Nanobody variants against a bacterial anti-sigma factor antagonist

The starting design is a 118-residue nanobody that lays all three CDRs across a largely helical face of a bacterial anti-sigma factor antagonist.

Target: MQASILNEAGKAVIKLVGRFDFNTHREFRGSYEPLVSDTSVRSVVVDFSGVDYLDSSALGMLLMLRDKLGGANKEVALTGVRGNVKQVLDIANFGKLFQIS

Starting design: EVQLVESGGGVVQPGGSLRLSCAASGFTSSDYLMAWYRQAAGIERELIASIVSYGYTIYVDSVKGRFTISRDNSENTMYLQMNSLRAEDTGLYYCARIDLGYGYRVYWGQGTLVTVSS

Backbone model:
């Protein structure tokens, strides 16, 4: 998996490409961890449009991201959610935890 | 063959409690998540609680604080402890499972009926 970040006007977008699974936890944490302490960032969006596979470890990583950013009073949303990723997030009830589009 | 079997439904008075079980058998995937849904008469099946891979639980507002989802990995069984039951909790309760490693197939049980009435 590759993660890239675009920060514009206090909104950071983390674009994910590839498989989001257990093997990607360090790269994913590395993408959001600097945003937790970045005072210029008020909201974070994780863009799944390039992701066609995720496992239960990915769900745990999303929960950690939400916990860290929420503790820093930053909003978190998920976008580009489609196909199998949408089905997984729907059954996991992640719409209660994130704004999903 | 894979199978989900719900049990524990019944008739209970308002304020009462029930514990639902969902026994899973025949599954070979170790990477999955599970959920409880319910369906009242004339309403679409609605998700009420989920449990994800690290034991993290997520509830809809209407059941939060009253229902507890849990899982016993040694027995391949998911539970729903339902307390402070209300008439609007009446319906068919289904367990669902999605396997994450092999095609994202969703499996459903047949449902167990919960009736809350005085």
């Amino acid at each position: 998996m590759q993660a890239s970040i675009l920060n514009e006007a206090g909104k950071a977008v983390i674009k994910l490409v590839g498989r989001f699974d257990f093997n990607t936890h360090r790269e994913f944490r590395g993408s959001y961890e600097p945003l937790v302490s970045d005072t210029s960032v008020r909201s974070v969006v994780v863009d799944f449009s390039g992701v066609d596979y995720l496992d239960s470890s990915a769900l745990g990583m999303l929960l950690m991201l939400r916990d860290k950013l929420g503790g820093a009073n930053k909003e978190v949303a998920l976008t580009g959610v489609r196909g199998n990723v949408k089905q997984v997030l729907d059954i996991a009830n992640f719409g209660k935890l994130f704004q999903i589009s | 063959e894979v199978q989900l079997v719900e049990s524990g439904g019944g008739v209970v008075q308002p304020g009462g409690s029930l514990r639902l079980s969902c026994a899973a058998s025949g599954f070979t995937s170790s990477d999955y998540l599970m959920a409880w849904y319910r369906q009242a008469a004339g309403i679409e099946r609605e998700l009420i609680a989920s449990i994800v891979s690290y034991g993290y639980t997520i509830y809809v507002d209407s059941v939060k604080g009253r229902f507890t989802i849990s899982r016993d990995n040694s027995e391949n069984t998911m539970y729903l402890q339902m307390n402070s039951l209300r008439a609007e909790d009446t319906g068919l309760y289904y367990c669902a499972r999605i396997d994450l490693g092999y095609g994202y197939r969703v499996y459903w049980g047949q449902g167990t009926l919960v009736t809350v009435s005085s």

Numbering is sequential along each chain and follows no antibody scheme. CDR1 touches target Ser56, Ile91 and Ala92. CDR2 follows the target helix from Ser56 to Leu63 and reaches Phe94 and Leu97, while CDR3 spans the target's Tyr53 to Asp55 loop and the helix carrying Val88 and Ile91. All structures and binding outcomes here come from a structure prediction model rather than from measurement. Each mutant is compared with the parent, the best design so far, and a substitution is kept only if it ranks higher.

1. L33Y replaces a CDR1 leucine resting on target Ile91 and Ala92. The mutant ranks lower. It has no reliable pose, but tyrosine is probably too bulky or polar for this hydrophobic spot.

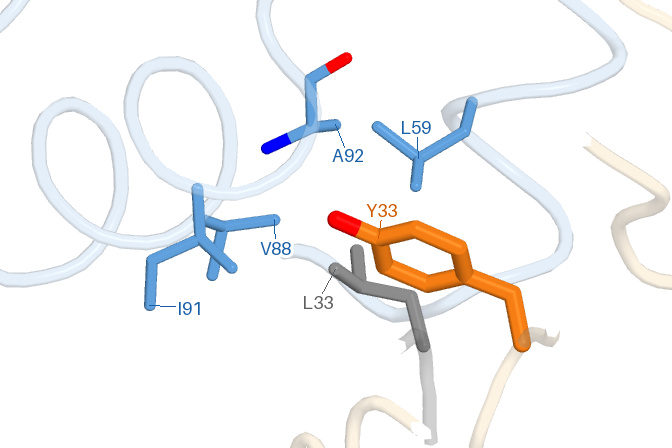
L33Y near target Ile91 and Ala92, with the old side chain gray, the new one orange and target residues blue. Each close-up shows one of several predicted models, with close polar atoms joined by dashes; the text goes by what most predictions agree on, which may be fewer bonds.

2. Y56T shortens a CDR2 side chain lying against target Leu63 and Leu97. The substitution is predicted to be tolerated, and the parent stays. Threonine still reaches Leu63, although binder Leu33 loses target Ile91, so the ring seems dispensable in this pose.

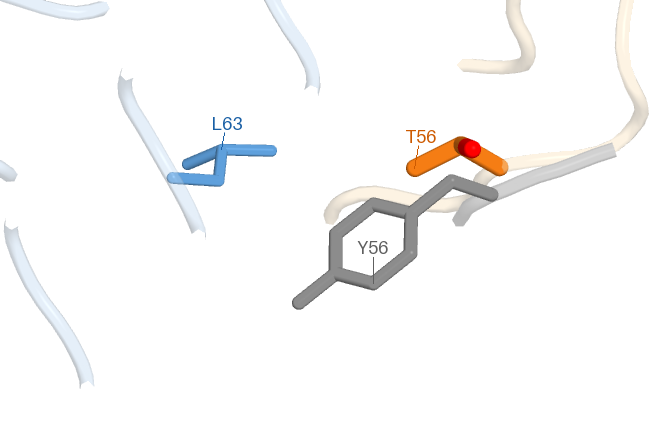
Y56T beside target Leu63, with the old binder laid onto the new pose.

3. S29L changes a CDR1 serine with no steady target contact. The mutant is predicted to bind better and becomes the parent. Leucine makes no steady contact either, but the pose shifts: binder Tyr54 gains target Met64, and binder Tyr56 touches and hydrogen-bonds to target Asp67. Binder Asp31 gives up its hydrogen bonds to target Ser56 but escapes the like charge of Asp55. The benefit therefore looks indirect.

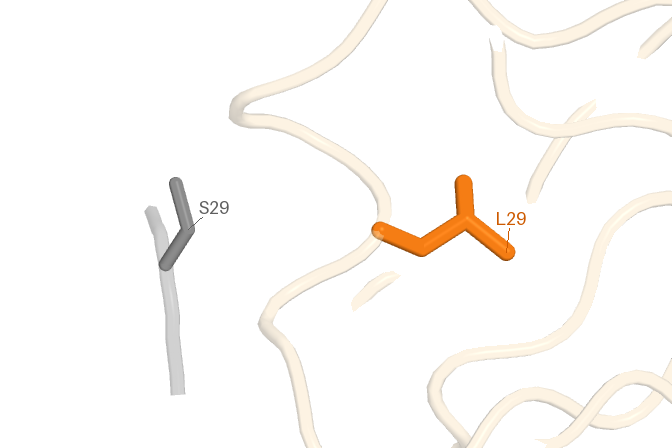
S29L, with the old binder laid onto the new pose and no target residue near enough to draw.

4. Y54F removes the hydroxyl from a CDR2 ring lying over target Ser57, Gly60, Met61 and Met64. The modelled interaction gets much weaker, leaving no dependable pose. The hydroxyl has no evident hydrogen-bond partner in the parent, so the contacts do not explain this.

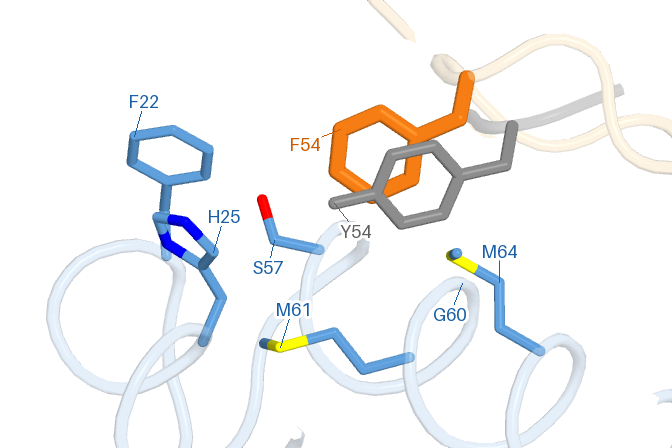
Y54F among target Ser57, Gly60, Met61 and Met64.

5. L100D alters the CDR3 leucine that contacts target Asp55, Ser56, Leu59 and Val88. It ranks far lower and cannot be placed with confidence. A carboxylate here would probably be partly buried against hydrophobic side chains and repelled by Asp55.

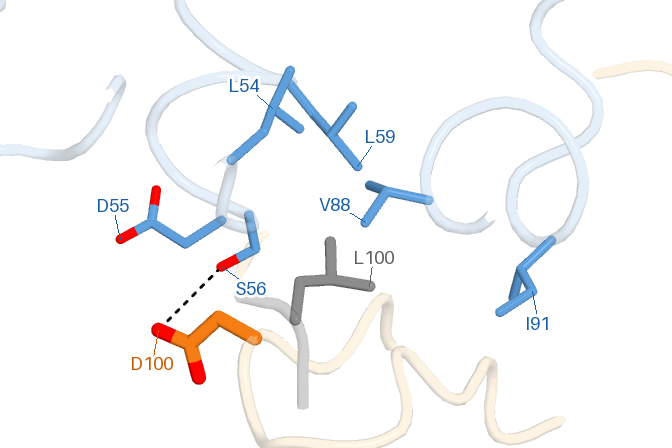
L100D with target Asp55, Ser56, Leu59 and Val88.

6. L100I puts an isomer in place of that leucine, against the same four target residues. The mutant is predicted to bind worse. Isoleucine keeps all four and adds a backbone hydrogen bond to target Ser56, but the pose shifts. The framework gains hydrogen bonds to target Ala92 and Asn93, while CDR2 loses contacts with Ser56, Gly60 and Leu63. Branching nearer the backbone may tilt the binder at CDR2's expense.

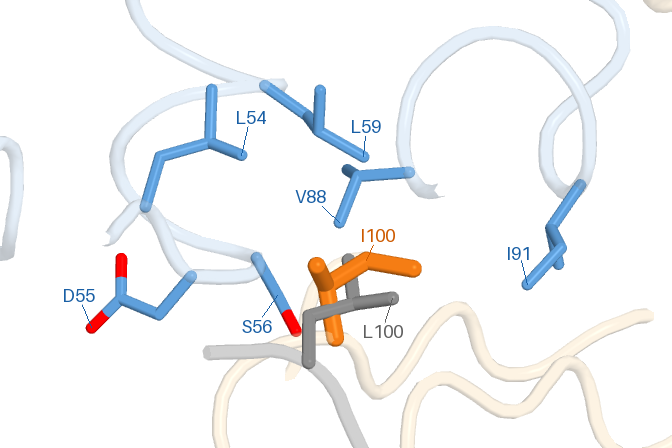
L100I with target Asp55, Ser56, Leu59 and Val88.

7. I98T exchanges a CDR3 isoleucine that leans on target Ile91. This is predicted to be severely damaging. No trustworthy pose emerges, and the smaller, more polar threonine presumably covers Ile91 poorly.

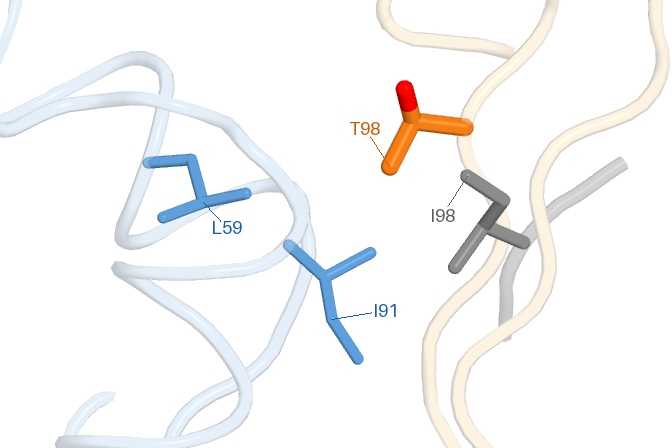
I98T near target Leu59 and Ile91.

8. G101M adds a side chain where the CDR3 backbone hydrogen-bonds to the backbone of target Leu54. The mutant ranks far lower, with its placement uncertain. Such a close approach of two main chains may leave room only for glycine.

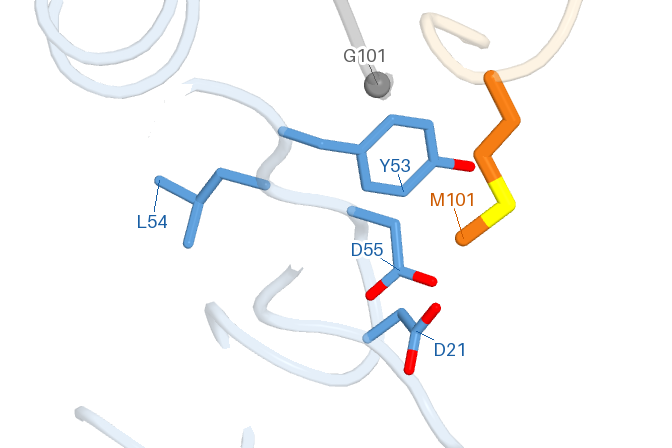
G101M laid onto the parent's pose, near target Tyr53, Leu54 and Asp55.

9. Y56F takes the hydroxyl from the CDR2 tyrosine that now touches target Leu63 and Met64 and hydrogen-bonds to Asp67. Predicted binding is much worse, and the pose is unreliable. Losing that bond may matter, but threonine is tolerated before the pose shifts, so any need for the tyrosine hydroxyl seems to depend on context.

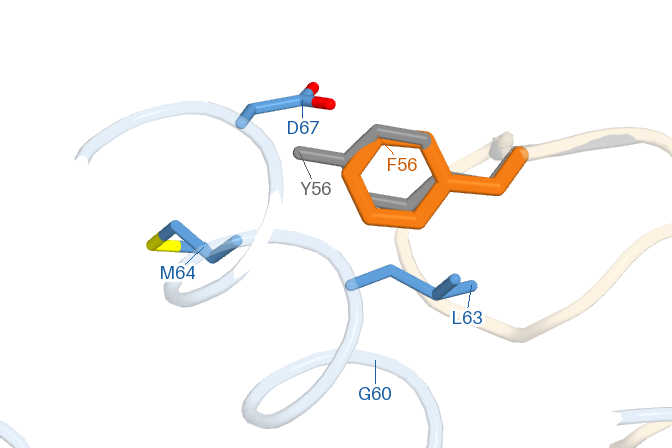
Y56F laid onto the parent's pose, near target Leu63, Met64 and Asp67.

10. L33M replaces the CDR1 leucine, which in this parent touches only target Ala92. The substitution is predicted to be advantageous and is carried forward. Methionine keeps that contact, and binder Ile58 gains target Leu63. A hydrogen bond from binder Ser53 moves from the backbone of target Ser56 to that of Ser57, and binder Tyr56 stops packing against target Asp67. A flexible, unbranched side chain may let the surfaces settle together as a rigid ring could not.

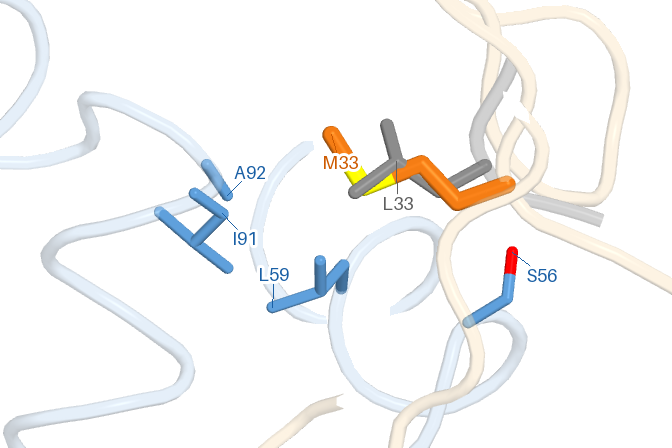
L33M with target Ser56, Leu59, Ile91 and Ala92.

11. L100Y introduces a ring where the CDR3 leucine meets target Asp55, Ser56, Leu59 and Val88. It ranks far lower and yields no convincing pose. Taken with aspartate and isoleucine, this suggests a hydrophobic site fitted to leucine's size and shape.

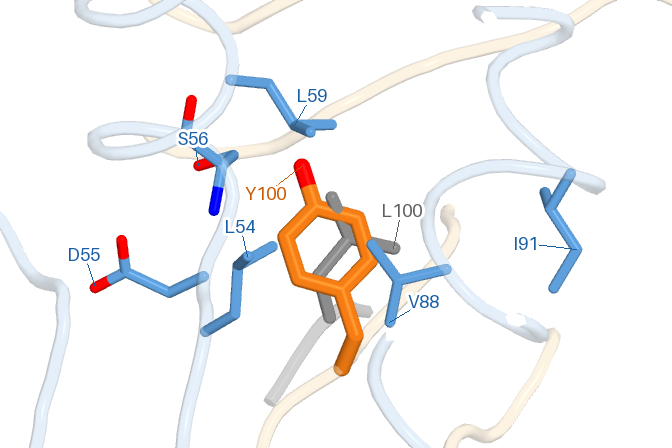
L100Y with target Asp55, Ser56, Leu59 and Val88.

12. G101M returns in the parent carrying Met33, where the glycine still pairs with the backbone of target Leu54. Again the modelled interaction gets much weaker, with no settled pose. The CDR1 change apparently makes no extra room here.

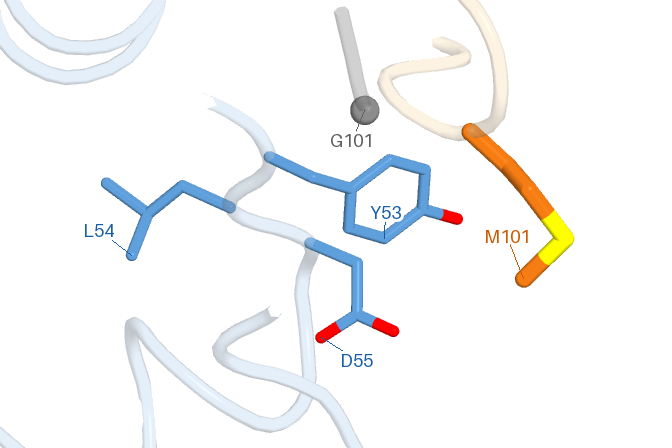
G101M laid onto the parent's pose, beside target Tyr53, Leu54 and Asp55.

13. Y102R swaps a CDR3 tyrosine lying against target Asp52 and Tyr53. The mutant is predicted to bind far worse and has no reliable placement. Arginine could in principle pair with Asp52, but ring packing against this loop seems to count for more.

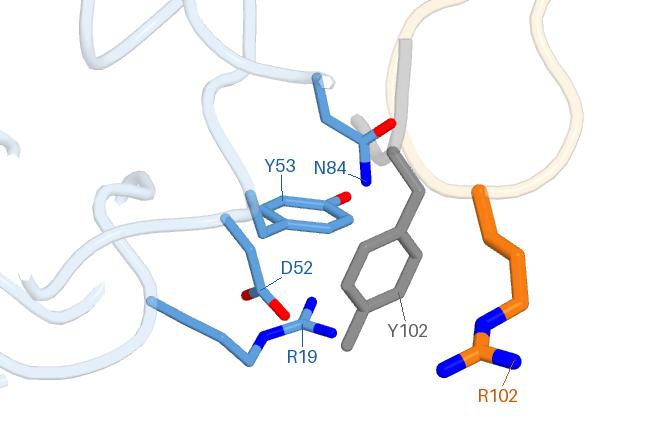
Y102R laid onto the parent's pose, near target Arg19, Asp52 and Tyr53.

14. G103P changes a CDR3 glycine that only grazes target Asn84, Gln87 and Val88. It is predicted to be highly damaging, and the binder's position becomes uncertain. Proline may forbid a backbone conformation that glycine allows.

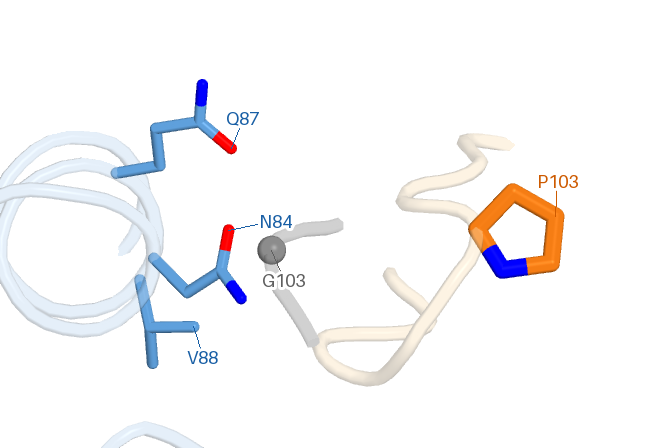
G103P laid onto the parent's pose, near target Asn84, Gln87 and Val88.

15. S53G removes the side chain of a CDR2 serine that touches and hydrogen-bonds to target Ser56 and Ser57. The mutant ranks far higher and becomes the parent. The glycine backbone hydrogen-bonds to both the backbone and side chain of Ser56. Without the serine in between, CDR2 can probably sit more snugly against the start of this helix.

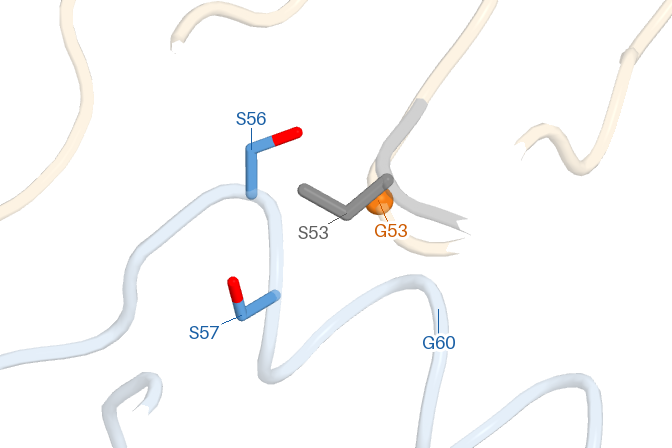
S53G with target Ser56, Ser57 and Gly60.

16. Y102G strips away the CDR3 ring that covers target Asp52 and Tyr53. The modelled interaction gets far weaker. Glycine makes no steady contact, binder Leu100 loses target Ser56, and binder Gly101 loses its hydrogen bond to target Leu54. The tyrosine likely anchors this whole stretch, a job arginine also seems unable to do.

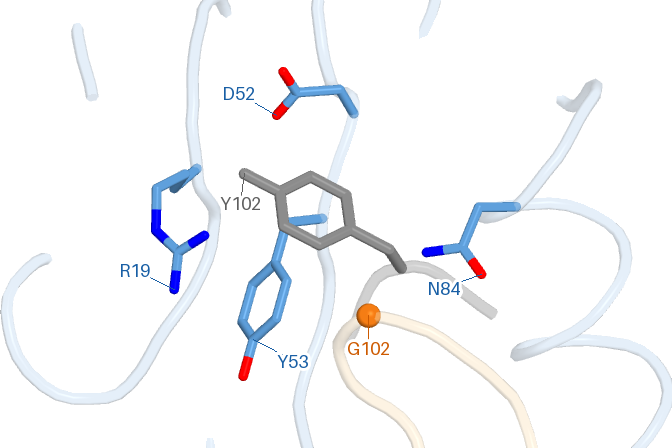
Y102G with target Arg19, Asp52, Tyr53 and Asn84.

17. G103L places a hydrophobic side chain on the glycine that skims target Asn84, Gln87 and Val88. Predicted binding is much worse. Leucine finds no steady partner, and binder Leu100 loses target Ser56 and Leu59, despite new contacts elsewhere with target Phe22, Ser56 and Asn84. CDR3 probably rearranges to accommodate it.

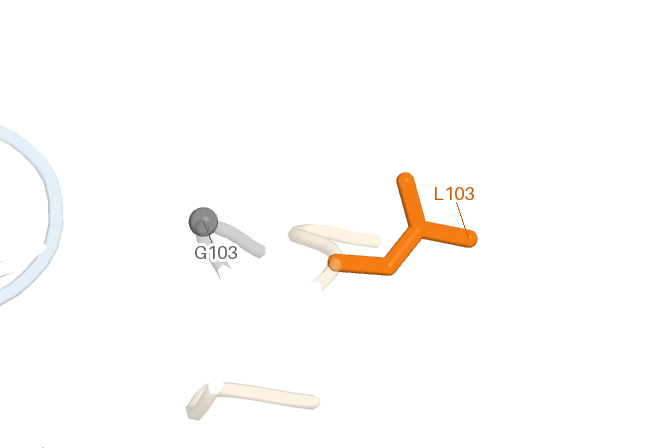
G103L, with the old binder laid onto the new pose and no target residue near enough to draw.

18. G103A adds just a methyl group at that lightly touching position. This mutant ranks far lower. Alanine has no lasting contact, while the backbones of binder Met33 and Gly101 gain hydrogen bonds to target Ser56 and Asn84, respectively. The contacts do not explain the drop, but all three replacements point to a need for glycine's backbone freedom.

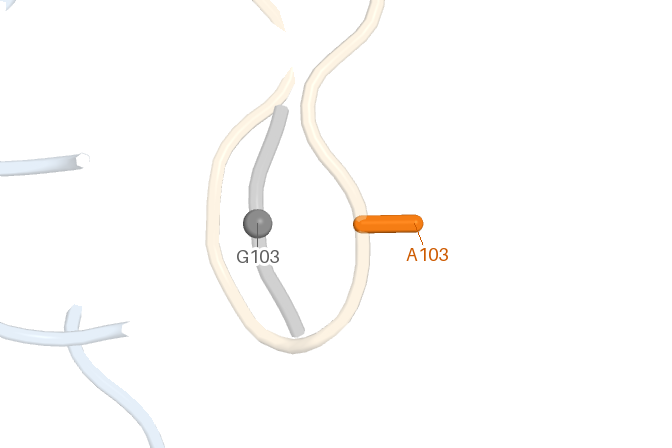
G103A, with the old binder laid onto the new pose and no target residue in drawing range.

19. I98E puts a charge where the CDR3 isoleucine meets target Ile91. The substitution is predicted to be very damaging, and no credible pose results. As with threonine, a polar group probably suits this hydrophobic contact poorly.

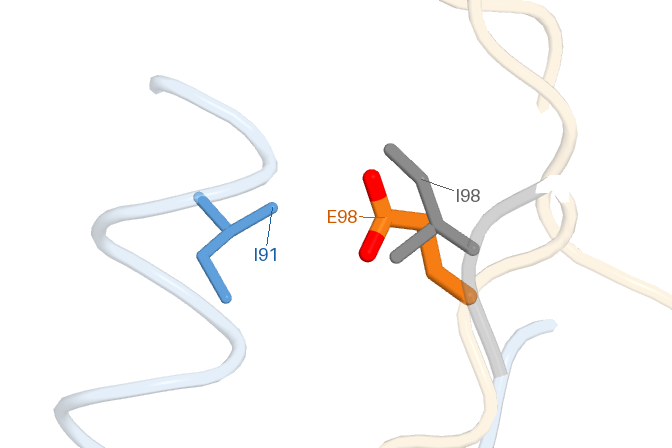
I98E beside target Ile91.

The best design overall is S29L+L33M+S53G, which ranks far higher than the start and has a confidently predicted interface.

Final design: EVQLVESGGGVVQPGGSLRLSCAASGFTLSDYMMAWYRQAAGIERELIASIVGYGYTIYVDSVKGRFTISRDNSENTMYLQMNSLRAEDTGLYYCARIDLGYGYRVYWGQGTLVTVSS

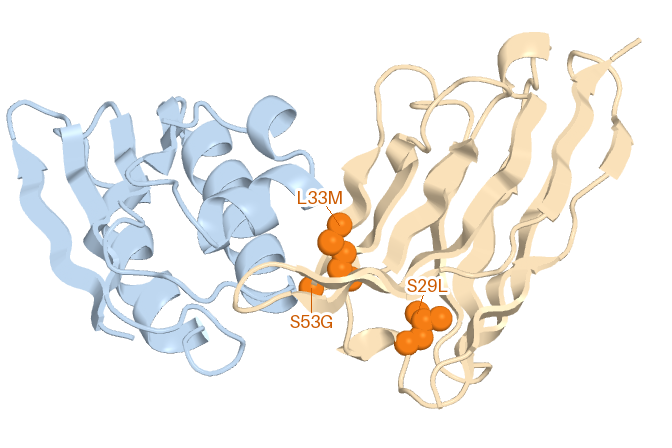
The final complex, with the target pale blue, the binder pale orange and side chains that differ from the start as orange spheres.

The predictions favor a binder that brings its backbone close to target Leu54 and Ser56, using glycines at binder positions 101 and 53, and surrounds those hydrogen bonds with well-fitted packing. In CDR3, that means Ile98 on target Ile91, Leu100 against target Leu59 and Val88, Tyr102 on target Asp52 and Tyr53, and Gly103, probably for loop shape. In CDR2, they favor Tyr54 over target Gly60 and Met64, with Tyr56 beside target Leu63. Binder Ile58, which is not varied, covers target Leu63, Phe94 and Leu97. In CDR1, they prefer a flexible Met33 against target Ala92, and Leu29, which seems to act indirectly.

They disfavor polar or charged side chains at binder positions 98 and 100, tyrosine at 33 or 100, beta branching at 100, and replacing Gly101, Tyr102 or Gly103. Even phenylalanine for tyrosine at 54 or 56 is predicted to be costly in the parent where it is tried.